Client: My target is an RHS repeat domain-containing protein from Halomonas, possibly a single domain of it, and my binder is an antibody Fv.

Target: RFYDEHGRPAQRIDADGSQTTLAYDEAGRLGELTLGNGAVYRFAYDAMDRLISETGPDGREQHYAYDAAGQLIERTEVNRPGPDGQPLVTRFDYDVNGRLTARHLPETDAAPASTERYQWRADGQLAGAEN

Starting design: VH: EVQLVESGGGLIQPGGSLRLSCVVSGFTVSSYAMSWIRQAPGKGLEWVSVILSSGNTRYADSVKGRFTISRDSSQNTLYLQMNSLRAEDTAVYYCARDDPEDYAWGQGTLVTVSS VL: DIQMTQSPSPLSASVGDRVTITCQASQDIFDFLNWYQQKPGKAPKLLIHDATSLQAGVPSRFSGSGSGTDFTFTISSLQPEDIATYYCQQDLLSPFTFGGGTKVEIK

Computed backbone of the complex, before any changes:
Amino acid sequence: RFYDEHGRPAQRIDADGSQTTLAYDEAGRLGELTLGNGAVYRFAYDAMDRLISETGPDGREQHYAYDAAGQLIERTEVNRPGPDGQPLVTRFDYDVNGRLTARHLPETDAAPASTERYQWRADGQLAGAEN
Amino acid sequence: EVQLVESGGGLIQPGGSLRLSCVVSGFTVSSYAMSWIRQAPGKGLEWVSVILSSGNTRYADSVKGRFTISRDSSQNTLYLQMNSLRAEDTAVYYCARDDPEDYAWGQGTLVTVSS
Amino acid sequence: DIQMTQSPSPLSASVGDRVTITCQASQDIFDFLNWYQQKPGKAPKLLIHDATSLQAGVPSRFSGSGSGTDFTFTISSLQPEDIATYYCQQDLLSPFTFGGGTKVEIK
Repeated sequence: RFYDEHGRPAQRIDADGSQTTLAYDEAGRLGELTLGNGAVYRFAYDAMDRLISETGPDGREQHYAYDAAGQLIERTEVNRPGPDGQPLVTRFDYDVNGRLTARHLPETDAAPASTERYQWRADGQLAGAEN
Repeated sequence: EVQLVESGGGLIQPGGSLRLSCVVSGFTVSSYAMSWIRQAPGKGLEWVSVILSSGNTRYADSVKGRFTISRDSSQNTLYLQMNSLRAEDTAVYYCARDDPEDYAWGQGTLVTVSS
Repeated sequence: DIQMTQSPSPLSASVGDRVTITCQASQDIFDFLNWYQQKPGKAPKLLIHDATSLQAGVPSRFSGSGSGTDFTFTISSLQPEDIATYYCQQDLLSPFTFGGGTKVEIK
């Protein structure tokens, strides 16, 4: 059975034959994801039903922050300090139509900080991307 | 054979109302999550609304408060009641069955909102 | 909402070329990513679900890869019937948002 009693995908047979399981809270939000290898992820939401944290199997956490329009503006990897000892923070910029215009990647031990920029046409299709 | 057939589209003035229908066959409409998706002319696909098998509903912010998704299991039909229509609601509206193993789409029905 | 960003459109290629379309999610969606094909005047057709799994009846020249935030859709050898617009969609968190689409053309 692939769906829970509310019609949401509750489990999936992965390509390797293992099983991914999804569990939902009373509000119908994804509360827990169990991957085919047994890794468990848990999710927390704010009062506006927006994802604010994700906790992985090893206790790693990602935190999410939003602007007043509800757009994701920041993702913080809490348990993965950067070269300066601070959490790794990815930031997102948007145009007035809510389309992503930049993703600011933090410096890591493996790579320098970088910025990916996006240009949009009036029809809503991506015209260009650069980093 | 799974089929979904949309109807009820047409030309309407801003502020008007339309009800779209999606008659399904090959499955029971209440046994799956069912979605409405739209595509404005020359634009991409935009999710509009879902009704889950539980009967719980969700809406895109752009239509919340104006559109209502519903179903009638005795007629095996999904509905979208669209009120207070705006020019930006002009699109082809598709109904879809949310099945990760066999997503099925209707042919679409055109809604044009124009003075 | 999760922003989905696709490769620039249109993408021009010759018959027989390898065509690659990328899709990027604003947050981790694991492998909850679908790829659709839409031909003019027709409803979108699901080709790939769960990032890499081909729908039944879909030719093996189509493939998907990736997880997390970065995903790739590939046509190994472009055929004339593959001229279409391709969309990615995440289905982890409502609302299930789509990428802006990438139109594949014959040059």

How does the antibody sit?

Consultant: Every structure and binding outcome here is a prediction, with nothing measured. Numbering runs sequentially along each chain. The light chain covers a hydrophobic patch: its Phe30 lies against target Leu33, Tyr41 and Phe43, its Phe32 against target Leu22 and Leu33, and its Leu92 and Leu93 against target Leu30. Light-chain Asp31 and Asp50 form salt bridges with target Arg12, while the heavy chain meets the target loop running from Tyr3 to Arg8.

Client: What happens with heavy-chain S54G and light-chain F32W?

Consultant: Predicted binding is much weaker. Heavy-chain Ser54 originally touches target His6, and light-chain Phe32 rests on two target leucines. Glycine removes a side chain and tryptophan adds bulk, but this design has no reliable placement on the target, so the cause is unclear.

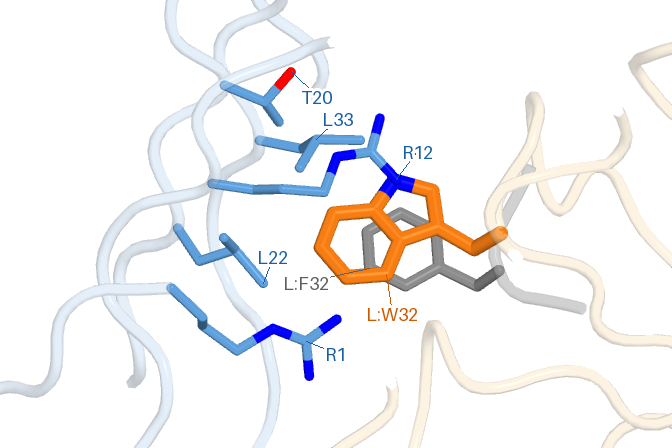
Light-chain F32W, with the old side chain gray, the new one orange, and target residues including Leu22 and Leu33 blue. In every panel, a dashed line is a polar contact in that particular model; some don't hold up in repeat predictions, and the text doesn't count them.

Client: And light-chain D28Y/F32L/L93M?

Consultant: Predicted affinity decreases sharply. Removing light-chain Asp28 might ease repulsion from target Glu54, but the other replacements alter side chains covering target Leu22, Leu30, Leu33 and Leu51. The new contacts are too uncertain to describe, and the starting sequence remains the working design.

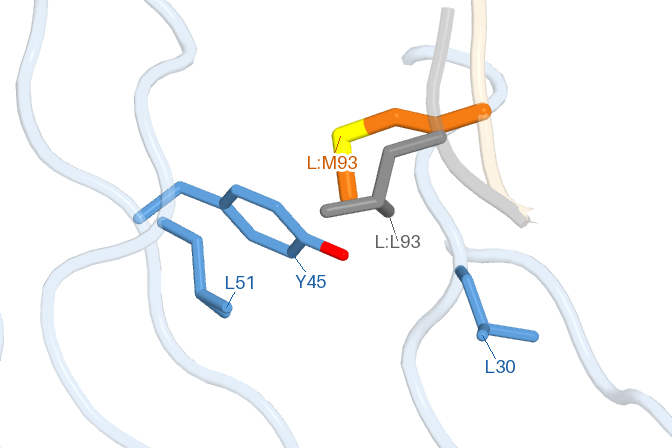
Light-chain L93M laid onto the earlier pose, beside target Leu30, Tyr45 and Leu51.

Client: What about heavy-chain L52W?

Consultant: It is predicted to be neutral. Leucine and tryptophan both lie against target Arg8 from this CDR-H2 position, and the larger ring gains no further partner. The replacement is not kept.

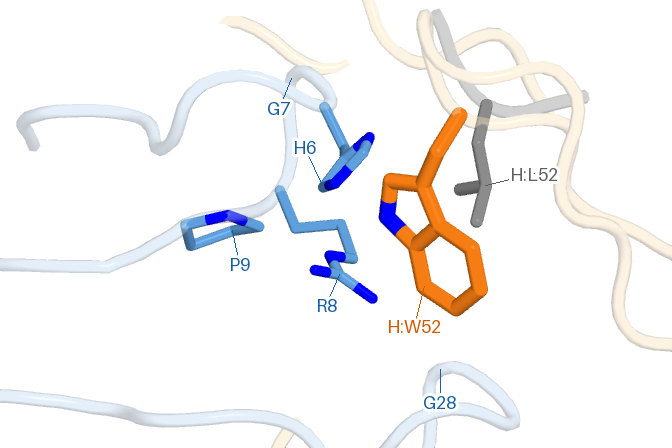
Heavy-chain L52W near target His6, Gly7, Arg8 and Pro9.

Client: How does light-chain L92W fare?

Consultant: This design is predicted to bind far more weakly. The original CDR-L3 leucine meets target Leu30, whereas with tryptophan the antibody finds no convincing position. Since this is the only replacement, I infer that the bulky double ring fits poorly here, despite being hydrophobic.

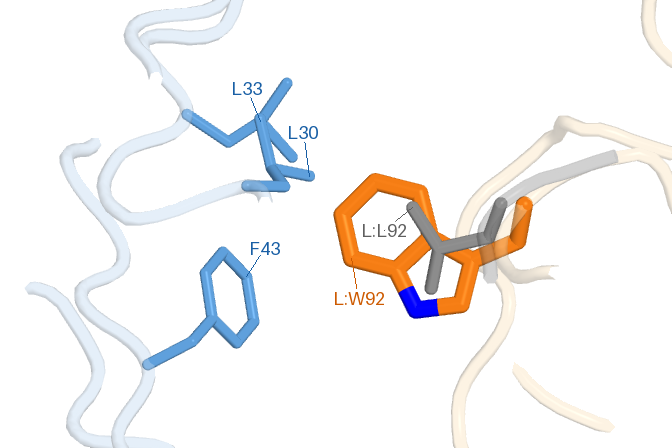
Light-chain L92W beside target Leu30, Leu33 and Phe43.

Client: Suppose heavy-chain R58K/D99G comes with light-chain F30W?

Consultant: The combination is predicted to be deleterious. Light-chain Trp30 keeps the phenylalanine's partners and adds target Leu35. However, heavy-chain Lys58 rests against target Asp49 where arginine had a hydrogen bond to the target Ala27 backbone, and heavy-chain Gly99 loses the hydrogen bond to target Tyr3. Those polar losses may outweigh the extra packing, though the effects cannot be separated.

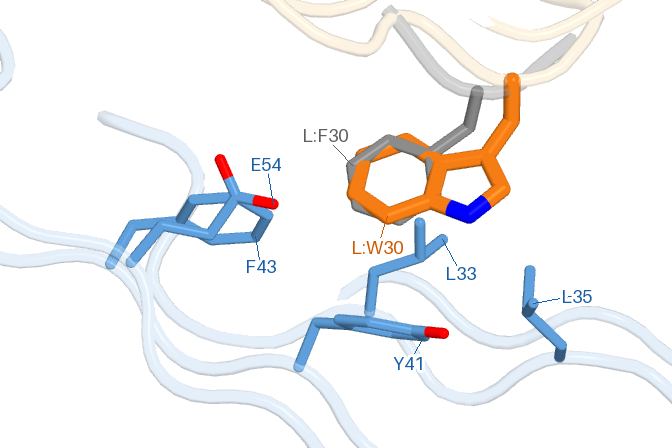
Light-chain F30W among target Leu33, Leu35, Tyr41 and Phe43.

Client: What do heavy-chain S53T and light-chain F32H do?

Consultant: Predicted affinity falls steeply, and no trustworthy complex emerges. Heavy-chain Ser53 originally hydrogen-bonds to the backbone of target His6 and Gly7. Threonine's extra methyl might crowd that loop, or histidine might be too polar for the target leucines under light-chain Phe32.

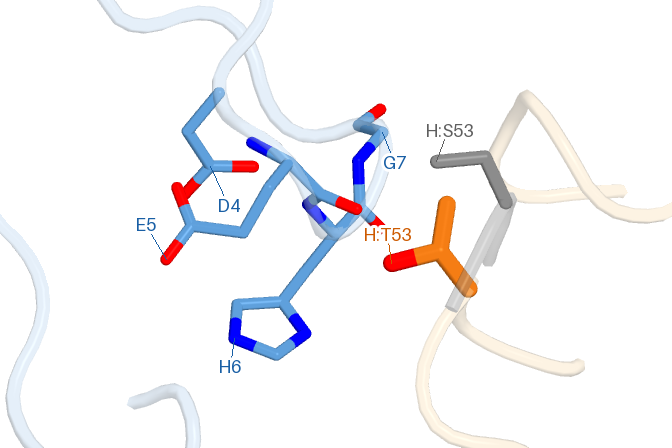
Heavy-chain S53T laid onto the earlier pose, beside target Asp4 through Gly7.

Client: And heavy-chain D98M with light-chain D28E/F32S?

Consultant: They are predicted to be strongly deleterious, with the arrangement again uncertain. Heavy-chain Asp98 has no consistent partner beforehand, and light-chain Glu28 preserves the negative charge that sat near target Glu54. Losing the light-chain Phe32 ring is a plausible cause, but this design does not isolate it.

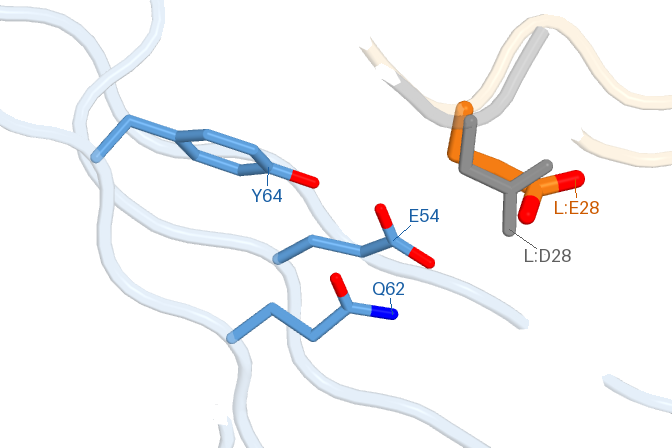
Light-chain D28E laid onto the earlier pose, near target Glu54, Gln62 and Tyr64.

Client: What does light-chain F32V do alone?

Consultant: Predicted binding is weaker, and the antibody has no dependable placement. Valine is hydrophobic but may be too short to span target Leu22 and Leu33, suggesting that phenylalanine's particular shape matters. The working design is still the starting one.

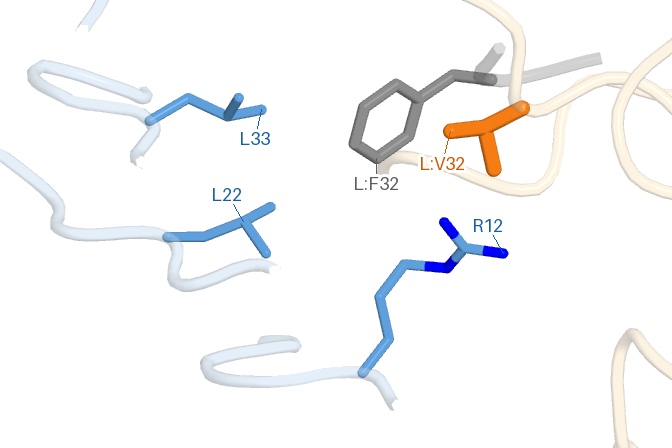
Light-chain F32V near target Arg12, Leu22 and Leu33.

Client: How about heavy-chain E101R with light-chain S94L?

Consultant: Predicted affinity increases greatly, and this becomes the working design. Light-chain Ser94 in CDR-L3 has no lasting contact, whereas leucine settles against the nonpolar ring of target Pro9. Heavy-chain position 101 has no steady partner before or after, which points toward the leucine without proving it responsible.

The antibody also shifts. Heavy-chain Leu52 reaches target Tyr3, heavy-chain Asn56 hydrogen-bonds to the target Glu5 backbone, and heavy-chain Asp98 forms a salt bridge with target Arg1. In exchange, heavy-chain Ser53 and Ser54 give up contacts with target His6, and light-chain Phe32 leaves target Leu22.

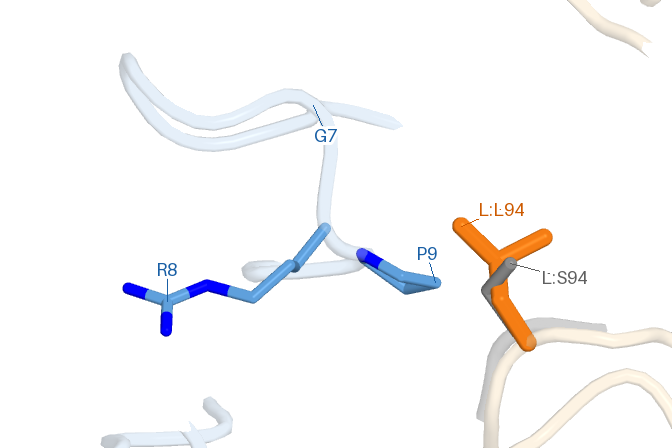
Light-chain S94L near target Gly7, Arg8 and Pro9, with the old binder laid onto the new pose.

Client: What follows from heavy-chain A33K?

Consultant: Predicted binding is much weaker than for the new working design. The CDR-H1 alanine only grazes target Tyr3, and lysine finds no stable partner. The antibody moves, separating heavy-chain Leu52 from target Tyr3 and breaking the heavy-chain Asn56 hydrogen bond. A long, charged side chain probably does not fit here.

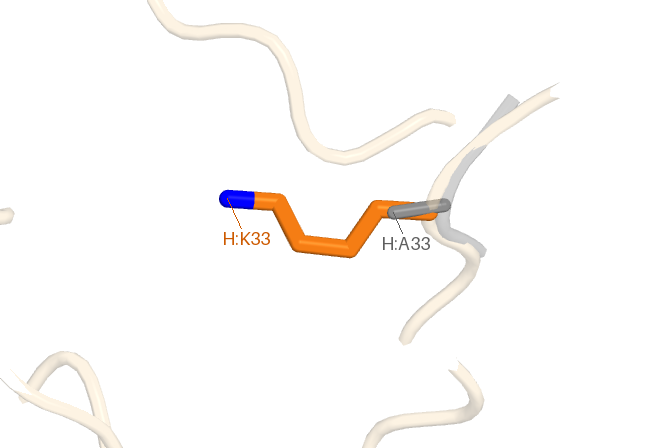
Heavy-chain A33K, with the old binder laid onto the new pose and no target residue close enough to draw.

Client: And heavy-chain N56D with light-chain F30Y/D91E?

Consultant: That design is predicted to bind far more weakly. Light-chain Tyr30 gains target Leu35 and a hydrogen bond to target Glu54, but loses target Phe43. Heavy-chain Asp56 lacks the bond to the target Glu5 backbone, perhaps because aspartate cannot donate one as asparagine does. Light-chain Glu91 loses the aspartate's salt bridge to target Arg1. The whole antibody shifts too, so no single replacement can be blamed.

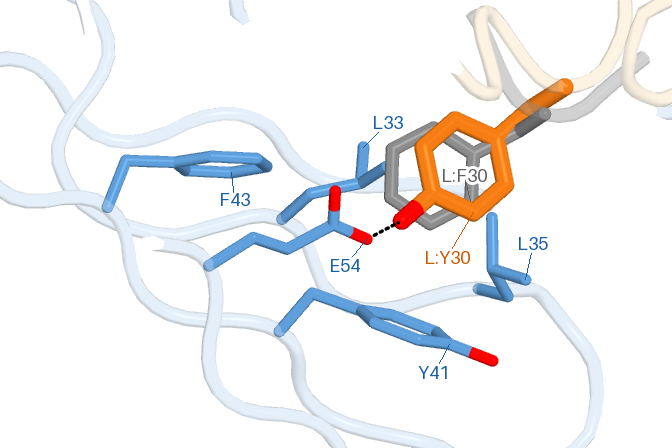
Light-chain F30Y among target Leu33, Leu35, Tyr41, Phe43 and Glu54.

Client: What about heavy-chain N56R with light-chain F32Y/L93Y?

Consultant: There is a large decrease in predicted affinity. Heavy-chain Arg56 keeps the bond to the target Glu5 backbone. Light-chain Phe32 now lies against target Arg12 and Thr20, and tyrosine retains only Arg12, while light-chain Tyr93 keeps target Leu30 but trades Tyr24 for Pro9. The heavy-chain Asp98 salt bridge also disappears. The larger, more polar tyrosines may suit this surface less well.

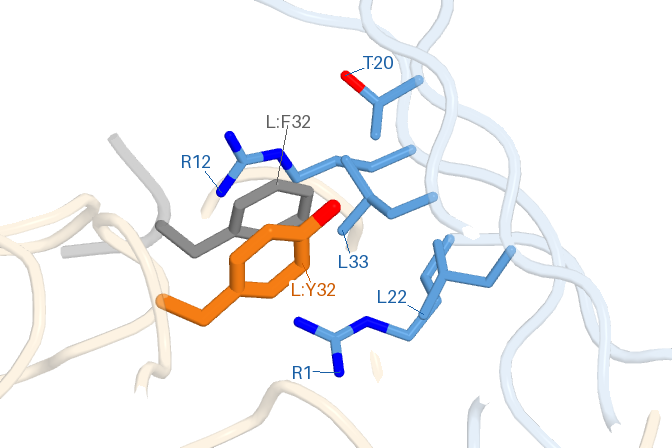
Light-chain F32Y near target Arg12, Thr20, Leu22 and Leu33.

Client: How does light-chain D28S/L94Y compare?

Consultant: It is predicted to be strongly deleterious, so the working design stands. Despite the like charges, light-chain Asp28 sits against target Glu54, and its backbone hydrogen-bonds to target Tyr64. Serine merely brushes both. Light-chain Tyr94 loses the leucine's contact with target Pro9, and heavy-chain contacts with target Tyr3 and Glu5 go too. Any relief from repulsion apparently fails to cover these losses.

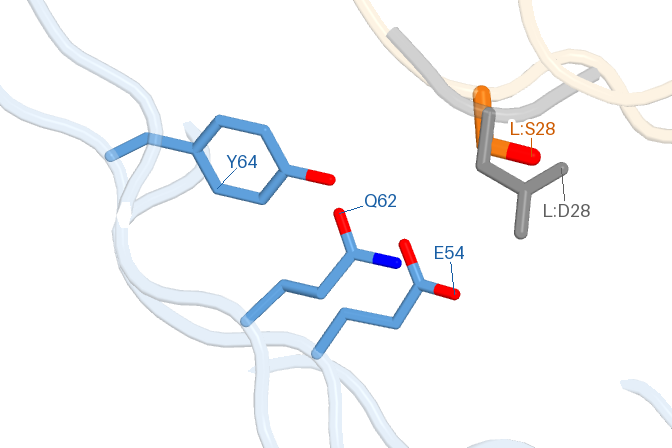
Light-chain D28S beside target Glu54, Gln62 and Tyr64.

Client: And heavy-chain S53D/N56A/D102L?

Consultant: This set is predicted to be beneficial, and all three replacements enter the working design. The contacts do not explain why. Heavy-chain positions 53 and 102 have no regular partner in either form, and heavy-chain Ala56 gives up the hydrogen bond, only skimming target Glu5 and Gly7. The salt bridges to target Arg1 vanish, and heavy-chain Arg101 approaches the similarly charged target Arg12.

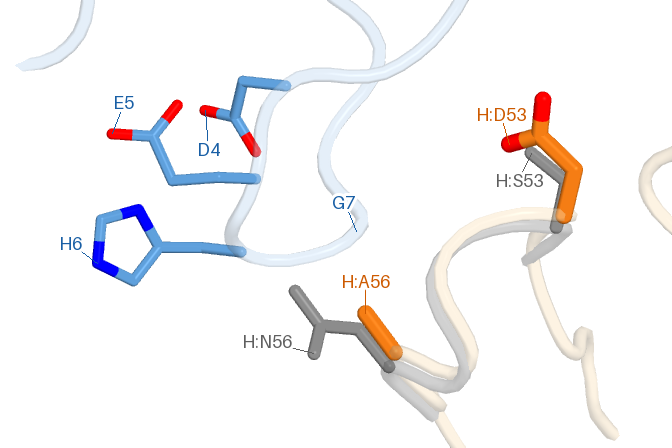
Heavy-chain S53D/N56A beside target Asp4, Glu5, His6 and Gly7.

Client: What does heavy-chain L52V do?

Consultant: The design is predicted to bind more tightly, and valine is carried forward. It touches target Tyr3 and Gly7 just as leucine does, while heavy-chain Ala56 gains contact with target His6. In this pose, a shorter side chain may let CDR-H2 settle closer to the target loop.

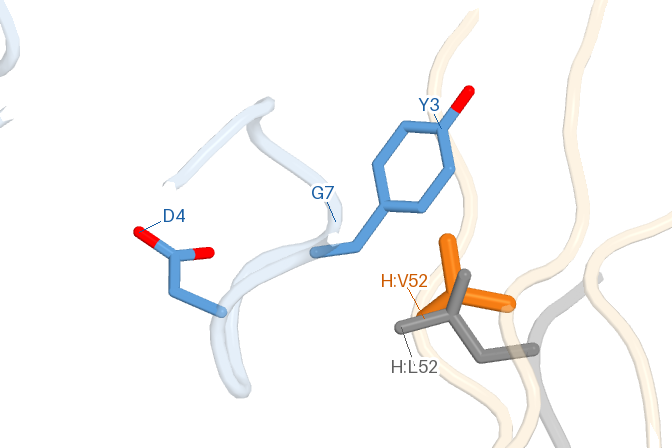
Heavy-chain L52V near target Tyr3, Asp4 and Gly7.

Client: How about light-chain L92F?

Consultant: Predicted affinity is essentially unchanged, so leucine stays. It makes only glancing contacts in the working design, whereas phenylalanine presses against target Leu22, Leu30 and Leu33. Light-chain Phe30 and Phe32 also gain packing, but light-chain Asp31 loses its backbone hydrogen bond to target Arg12. The gains and the loss may cancel.

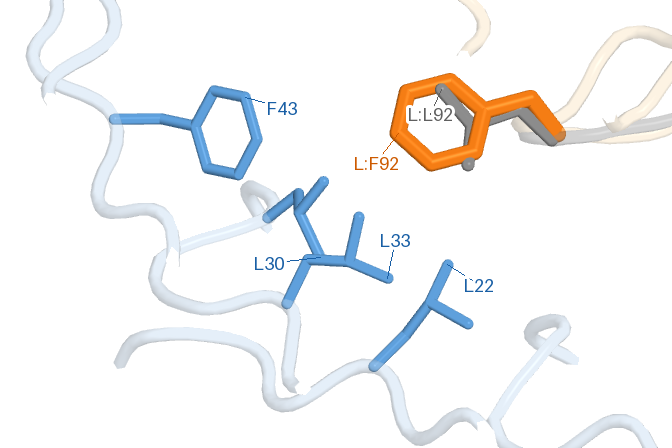
Light-chain L92F among target Leu22, Leu30, Leu33 and Phe43.

Client: Which design comes out best overall?

Consultant: The one carrying heavy-chain L52V/S53D/N56A/E101R/D102L and light-chain S94L. Its predicted binding is much stronger than the starting design's, and its interface is modelled with confidence.

Final design: VH: EVQLVESGGGLIQPGGSLRLSCVVSGFTVSSYAMSWIRQAPGKGLEWVSVIVDSGATRYADSVKGRFTISRDSSQNTLYLQMNSLRAEDTAVYYCARDDPRLYAWGQGTLVTVSS VL: DIQMTQSPSPLSASVGDRVTITCQASQDIFDFLNWYQQKPGKAPKLLIHDATSLQAGVPSRFSGSGSGTDFTFTISSLQPEDIATYYCQQDLLLPFTFGGGTKVEIK

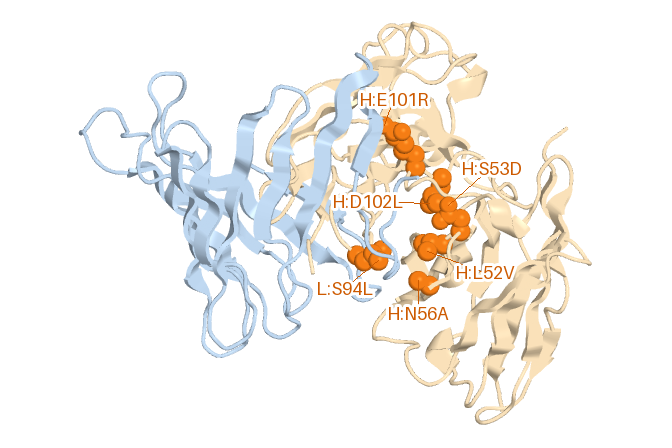
The whole final complex, with the target pale blue, the binder pale orange, and side chains that differ from the start as orange spheres.

Client: So what does this target want from a binder?

Consultant: The predictions favor hydrophobic side chains of well-matched size. On the light chain, that means Phe30 against target Leu33, Tyr41 and Phe43, Phe32 against target Arg12 and Thr20, Leu93 against target Tyr24 and Leu30, and Leu94 and Phe96 against target Pro9. Around these, light-chain Asp31 and Asp50 pair with target Arg12, and light-chain framework Asp70 with target Arg103, although no replacement tests those salt bridges.

On the heavy chain, they favor compact residues along the target loop from Tyr3 to Gly7: Ala33, Val52 and, less certainly, Ala56. They disfavor lysine at heavy-chain 33, tryptophan at light-chain 92 and valine at light-chain 32. Every design replacing light-chain Asp28, Phe30, Phe32 or Leu93 is predicted to bind more weakly, though nearly all carry several replacements. Extra aromatic bulk alone brings no predicted gain, even where it adds contacts.